The site on this DUF4286 family protein from Bacillaceae posed a mixed chemical problem. A binder had to satisfy the backbone of an exposed strand, cover an adjoining patch of aromatic and aliphatic side chains, and accommodate the polar and charged groups around them.

Target sequence: MNIDLAVITEEMPDFQHHEEARQWFKDKFKNDFLIRSSDTIDGRKIFFYHIIKNPQVYQKYMESFAKPVNHEITNMETFESYTTVEISEDGDVSIYL

Starting sequence of the 84-residue minibinder: DELREPFSFEGEKYTVYIRIEDGKVIVRIKDENGKLVITITVNKKGNLTADYYDPDNPRMHQLVFLVMDRFKDEVRELFDRLRQ

A model of the two together, with the target as the first chain:
């Protein structure tokens, strides 16, 4: 729940590739660290992860994500229940709270 | 006062437009041909609704969430302006 960007940035080593970074985050956050997608951007593969901040609200996010198309989707609150971590194939990390 | 950003999803390219319009945050998604495929509206209470060009395509529902995931800080900033 309390994710401190400054602390993570200070503790984070220099990663040489994606798997090294993935493992570090997985060791630190365990089951709260989830893969969401990947894509190739400007010739580099980027992996997108979530770190769950609020499990109960994140459940609503996931339920809304899984539902059939309709006019009412969810509330802005559900997008604030997680932090996004982008990891490139080269191990570059960007964090969005 | 309109944010305009590219967005890629599984090899397909879109352009995302974000602005305040009529007291709401409006996120429009256009495909690479300029066709409007999704409009997301965030009202002052923070509730999201979406209008889809192809409402029977589950990929479009997924696209809504991925775009919101990518641009939630930008949307939140505009949303906060609506609430002062």
């Amino acid at each position: 729940m309390n994710i401190d960007l400054a602390v993570i940035t200070e503790e984070m080593p220099d990663f040489q590739h994606h798997e090294e970074a993935r493992q570090w985050f997985k060791d630190k956050f365990k089951n709260d660290f989830l893969i969401r997608s990947s894509d190739t951007i400007d010739g580099r593969k980027i992996f997108f992860y979530h770190i769950i901040k609020n499990p109960q609200v994140y459940q609503k996010y996931m339920e809304s994500f899984a539902k059939p198309v309709n006019h009412e989707i969810t509330n802005m609150e559900t997008f604030e229940s997680y932090t996004t971590v982008e990891i490139s194939e080269d191990g570059d990390v960007s964090i969005y709270l | 006062d309109e944010l305009r950003e590219p967005f890629s999803f599984e090899g397909e390219k879109y352009t995302v437009y974000i602005r305040i319009e009529d007291g709401k945050v409006i996120v429009r998604i256009k495909d690479e041909n300029g066709k409007l495929v999704i409009t997301i509206t965030v009202n002052k209470k923070g509730n999201l609704t979406a209008d889809y060009y192809d409402p029977d395509n589950p990929r479009m529902h997924q696209l809504v969430f991925l775009v919101m995931d990518r641009f939630k800080d930008e949307v939140r900033e505009l949303f906060d302006r609506l609430r002062q």

All structures, and all judgments of whether a change strengthened, weakened or preserved binding, were computed rather than measured. In the starting model, the binder's fifth strand paired with the target backbone between His71 and Met76, while its helix lay against target Tyr61, Phe65, Phe79 and Tyr82. Each round was compared with the parent sequence, meaning the best design up to that point.

In round 1, arginine in place of binder Leu48 was predicted to destabilize the complex greatly. The leucine, on the fifth strand, had made backbone hydrogen bonds with target Ile73 and Thr74 and nestled against Met76 and Phe79. The variant could not be placed reliably on the target, probably because burying a charge in this nonpolar patch was costly.

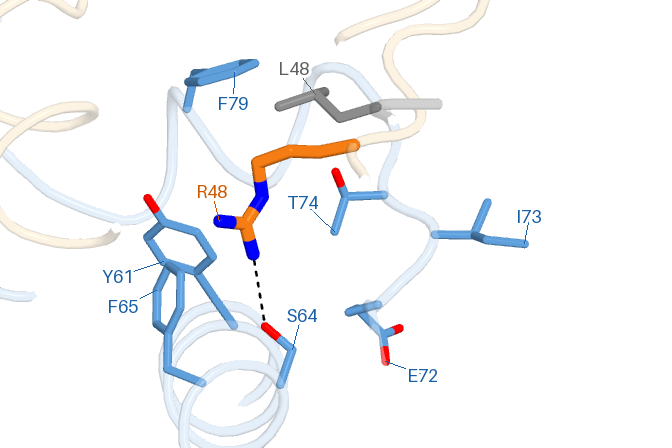
Arginine (orange) in place of binder Leu48 (gray), with target residues including Ile73, Thr74 and Phe79 in blue. The close-ups each come from a single predicted structure, whose polar contacts are dashed; the text follows the consensus of the predictions, so the two can differ.

Round 2 put methionine in place of binder Lys45 and asparagine in place of Phe65, and predicted binding was essentially unchanged. Loop position 45 kept its backbone hydrogen bond to target Asn75. On the helix, asparagine gave up the ring's packing against target Tyr61, Ser64, Ile73 and Phe79, but still touched target Phe65 and hydrogen-bonded to Arg36 and Tyr61, perhaps in compensation. Neither change was kept.

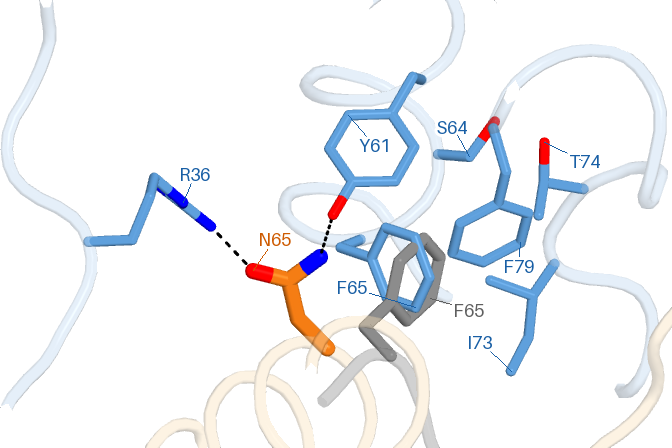
Asparagine in place of binder Phe65, with target Arg36, Tyr61 and Phe65.

Tyrosine in place of binder Phe65, in round 3, was predicted to be harmless. The ring kept the same packing partners and added hydrogen bonding to target Ser64, while binder His61 lost its bond to that residue. The exchange apparently brought no net benefit, and phenylalanine stayed.

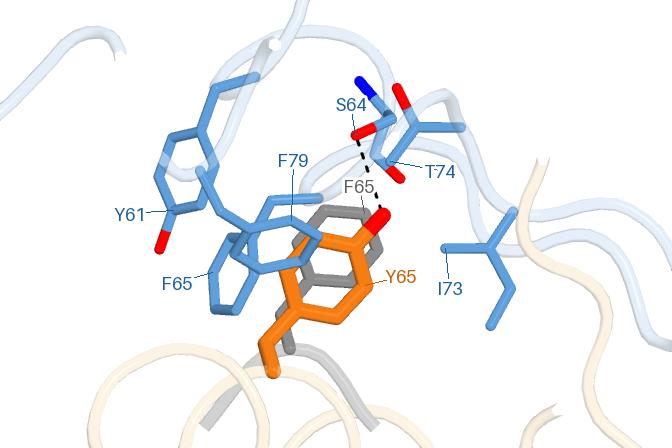
Tyrosine in place of binder Phe65, with target Tyr61, Ser64 and Phe79.

With valine in place of binder Leu48 and arginine in place of Leu66, the round 4 design was predicted to bind much more tightly. Valine, whose branched shape suits strands, preserved the backbone pairing and added packing against target Ile73. On the helix, Leu66 had lacked a lasting partner, whereas arginine formed a salt bridge with target Asp39 and lay against Phe48. Either change could have contributed, and both entered the parent sequence.

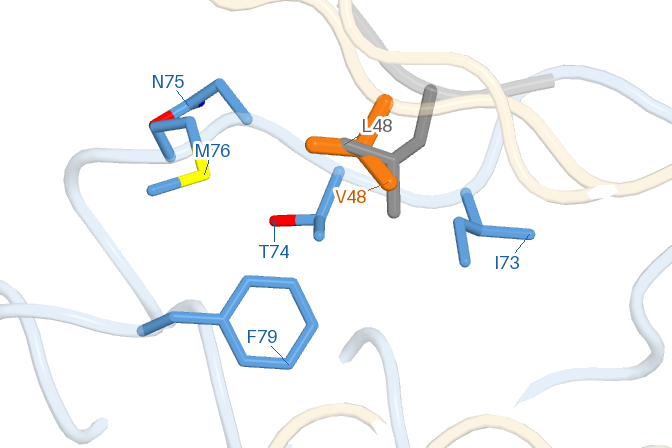
Valine in place of binder Leu48, with target Ile73, Met76 and Phe79.

In round 5, glutamate in place of binder Arg66 weakened predicted binding. The contacts with target Asp39 and Phe48 disappeared, and glutamate found no steady substitute. This single change suggested that a positive side chain suited the neighborhood of the aspartate better than a negative one, and arginine was retained.

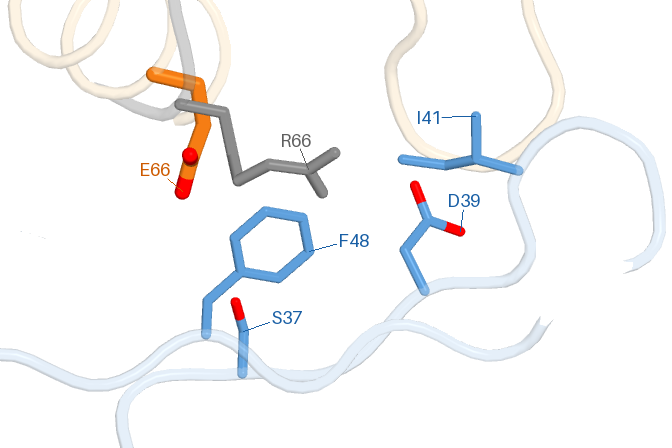
Glutamate in place of binder Arg66, with target Asp39 and Phe48.

Round 6 introduced glutamate in place of binder Asn57, which was favored by the calculation. The asparagine, early in the helix, had made no persistent contact, but the longer glutamate reached target Val69. Binder Pro58 also settled against that valine, and binder Ala50 and Tyr52 gained hydrogen bonds to target His71 and Asn70, respectively. With no new salt bridge, the benefit plausibly came from a closer fit along this target loop. The change was carried forward.

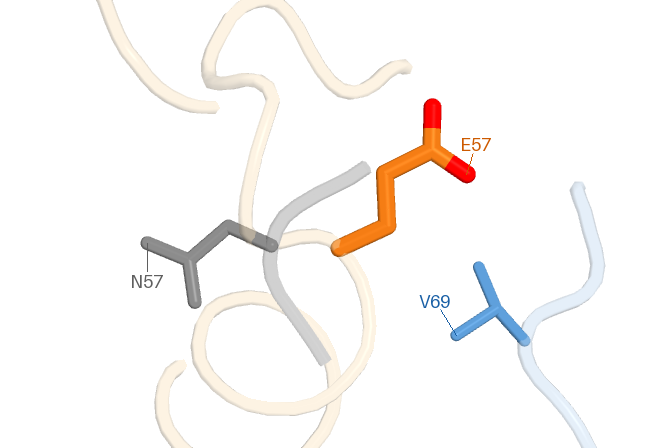
Glutamate in place of binder Asn57, with target Val69.

Phenylalanine in place of binder Pro58 left predicted binding about the same in round 7. The proline, near the start of the helix, had rested on target Val69, which the larger ring only grazed, and binder Tyr52 lost its bond to target Asn70. These losses seemed to cost little, but the change was not adopted.

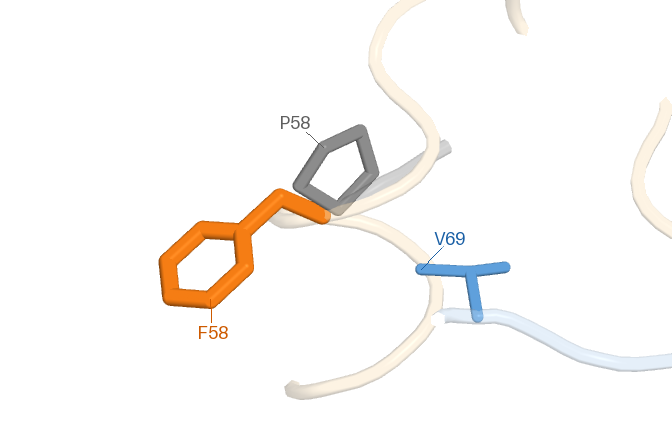
Phenylalanine in place of binder Pro58, with target Val69.

Round 8 combined glutamine in place of binder Thr49 with isoleucine in place of Tyr52, and the design was predicted to bind more weakly. On the pairing strand, threonine had lain against target His71 and Glu72, whereas glutamine merely brushed Glu72. Isoleucine still touched target Val69 but had no hydroxyl to offer the Asn70 backbone. Either loss could have mattered, and both changes were dropped.

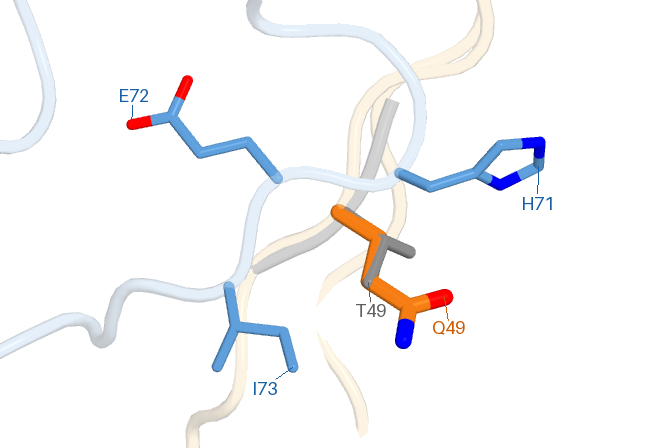
Glutamine in place of binder Thr49, with target His71, Glu72 and Ile73.

In round 9, tryptophan in place of binder Phe65 was disfavored by the calculation. The indole kept all of the phenylalanine's partners and added target Thr74, so the contacts did not explain the result. Its bulk may have strained the fit, and the parent sequence stood.

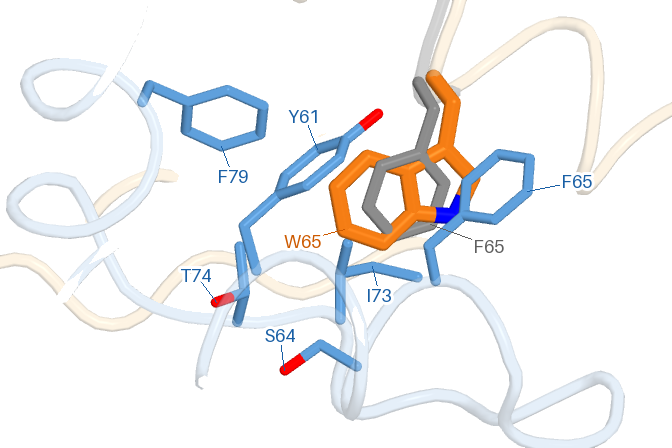
Tryptophan in place of binder Phe65, with target Tyr61, Thr74 and Phe79.

Tyrosine in place of binder Glu57 and leucine in place of Phe65 were together predicted to be harmful in round 10. Tyrosine lost the contact with target Val69, and leucine reached only target Tyr61 and Phe65, leaving Ser64, Ile73 and Phe79. Backbone pairing between binder Ala50 and target His71 also broke. The pair was rejected, with the share of each change unresolved.

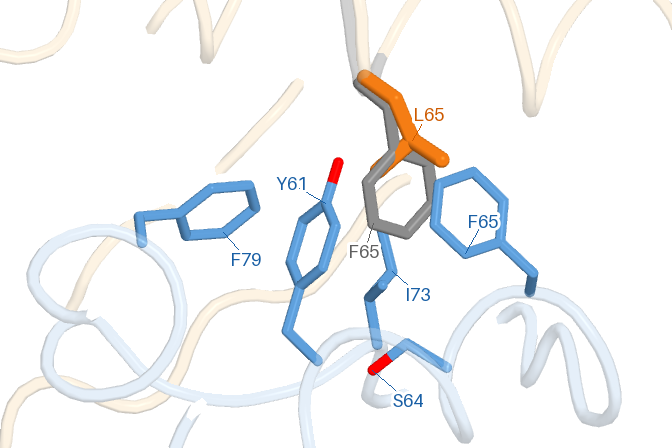
Leucine in place of binder Phe65, with target Tyr61, Phe65 and Ile73.

Round 11 placed histidine in place of binder Glu57 and glutamate in place of Arg70, and predicted binding was weaker. Histidine maintained contact with target Val69. Further along the helix, arginine had packed against and hydrogen-bonded to target Tyr96, whereas glutamate sat near target Glu86. Repulsion between the carboxylates was a plausible but unisolated cause, and neither change was retained.

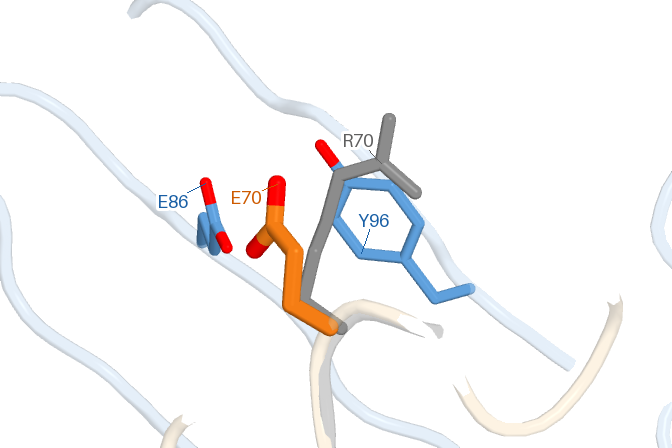
Glutamate in place of binder Arg70, with target Glu86 and Tyr96.

In round 12, aspartate in place of binder Arg66 and glutamate in place of Arg76 were predicted to destabilize the complex severely. Aspartate traded the contacts with target Asp39 and Phe48 for a salt bridge to target Arg36. Position 76, also on the helix, lost its hydrogen bond to target Leu97, and its salt bridge with target Glu80 became a meeting of like charges. The pair, which probably spoiled the charge match, was discarded.

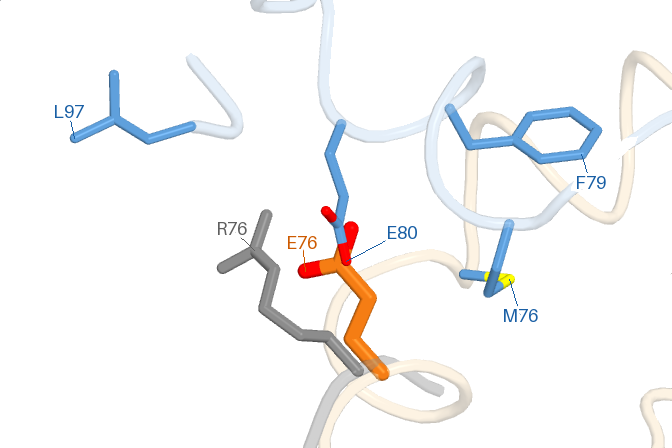
Glutamate in place of binder Arg76, with target Met76, Glu80 and Leu97.

The round 13 design, with tyrosine in place of binder Ser8 and proline in place of Ala50, was predicted to bind far more weakly. On the first strand, tyrosine touched target Ile41 as serine had. Proline still met target Ile73 but lost alanine's backbone hydrogen bonds to His71. Having no amide hydrogen, proline was the likelier cause, though it was not tested alone. Both changes were set aside.

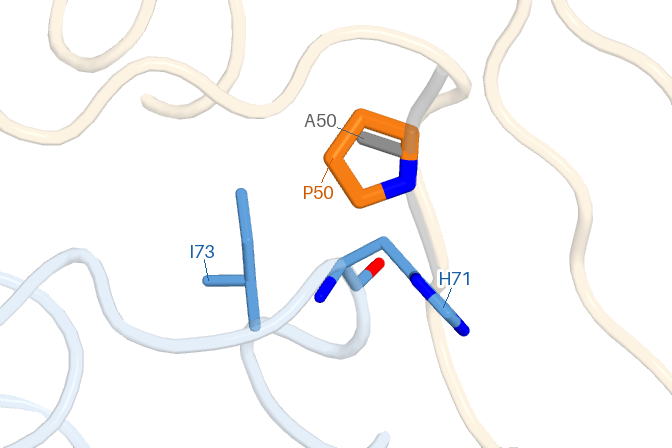
Proline in place of binder Ala50, with target His71 and Ile73.

Round 14 paired arginine in place of binder Lys13 with tyrosine in place of Arg66, and the calculation strongly disfavored the result. Lysine, on the second strand, had formed a salt bridge with target Asp42, which arginine scarcely reached despite its equal charge. Tyrosine kept the packing against target Phe48 but not the bridge to Asp39. Losing both ion pairs may have explained the decline, and the parent sequence remained.

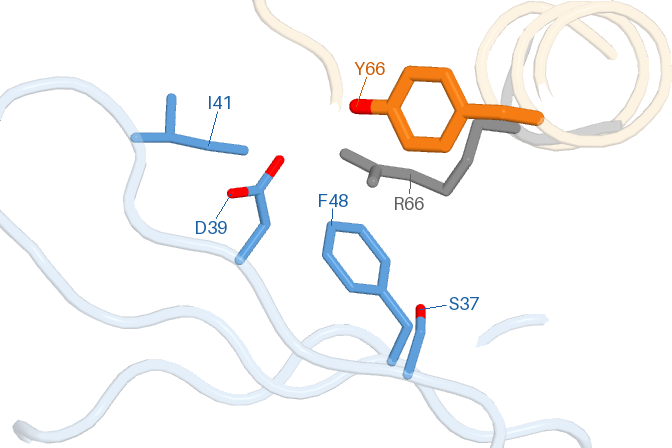
Tyrosine in place of binder Arg66, with target Asp39 and Phe48.

In round 15, leucine in place of binder Val48 and tyrosine in place of Asp69 made predicted binding much weaker. Leucine kept the strand pairing but lost the packing against target Ile73. On the helix, aspartate had hydrogen-bonded to target His50 and Tyr82; tyrosine instead spread over target Phe79, Tyr82, Thr84 and Tyr96 and bonded to backbone groups. A compact polar group may have fitted better, although the two effects could not be separated. Neither change was kept.

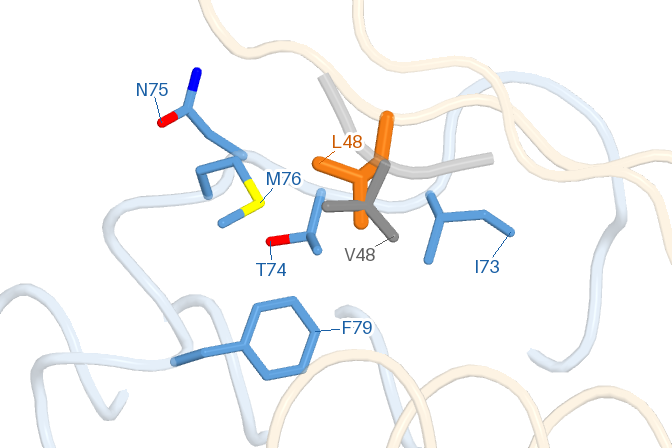
Leucine in place of binder Val48, with target Ile73, Met76 and Phe79.

Glutamine in place of binder Asp73 and leucine in place of Phe79, in round 16, were predicted to stabilize the complex greatly. Both lay on the helix. Aspartate had only skimmed target Tyr96 and Leu97, and glutamine skimmed Leu97 alone. Leucine rested on target Met76 as phenylalanine had, and binder Met68 now joined it there. These modest shifts did not account for the size of the gain or show which change produced it. Both were kept.

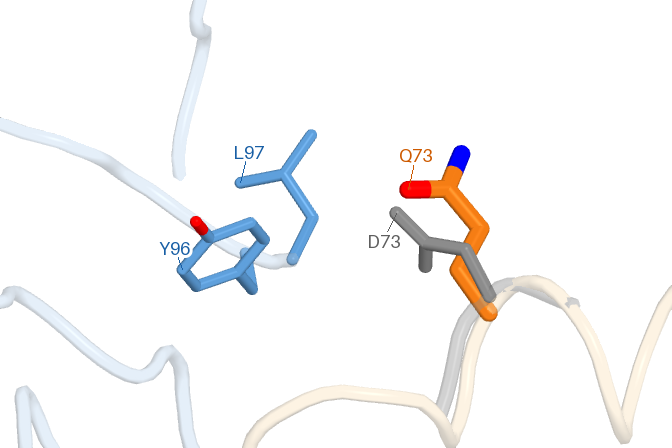
Glutamine in place of binder Asp73, with target Tyr96 and Leu97.

The best design overall carried Val48, Glu57, Arg66, Gln73 and Leu79, and was predicted to bind much more tightly than the start, through a confidently modelled interface.

Final sequence: DELREPFSFEGEKYTVYIRIEDGKVIVRIKDENGKLVITITVNKKGNVTADYYDPDEPRMHQLVFRVMDRFKQEVRELLDRLRQ

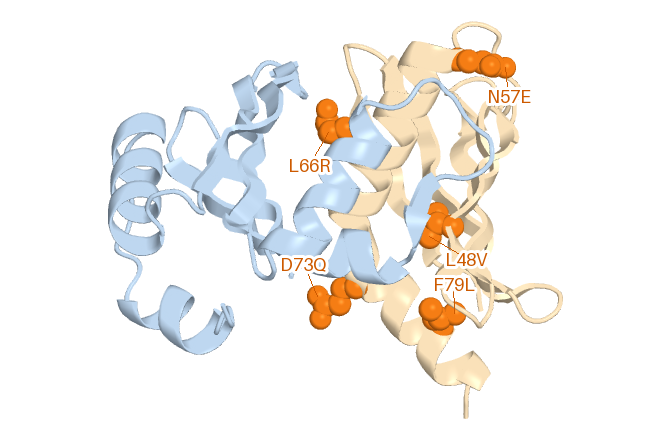
The final complex, with the target in pale blue, the binder in pale orange and side chains that differ from the start as orange spheres.

The predictions favored a binder whose fifth strand paired with the target backbone through Gly46, Val48 and Ala50, with a nonpolar side chain at 48. Binder Thr49, Tyr52 and Glu57 extended this contact along the adjacent target loop, while the nonpolar binder residues Met68, Val75 and Leu79 surrounded target Met76. At binder position 65, phenylalanine and tyrosine served about equally and asparagine was tolerated in a paired change, so a ring did not appear essential. Around this core, the calculation preferred binder arginines at 66, 70 and 76, facing target Asp39, Tyr96 and Glu80, and binder Asp69 beside target His50 and Tyr82.

The clearest things to avoid in the binder were arginine at 48, tryptophan at 65 and glutamate at 66. Paired changes also argued, less directly, against proline in the pairing strand, leucine at 65, tyrosine at 66 or 69, and acidic side chains at 70 or 76, where they would face the target's own carboxylates.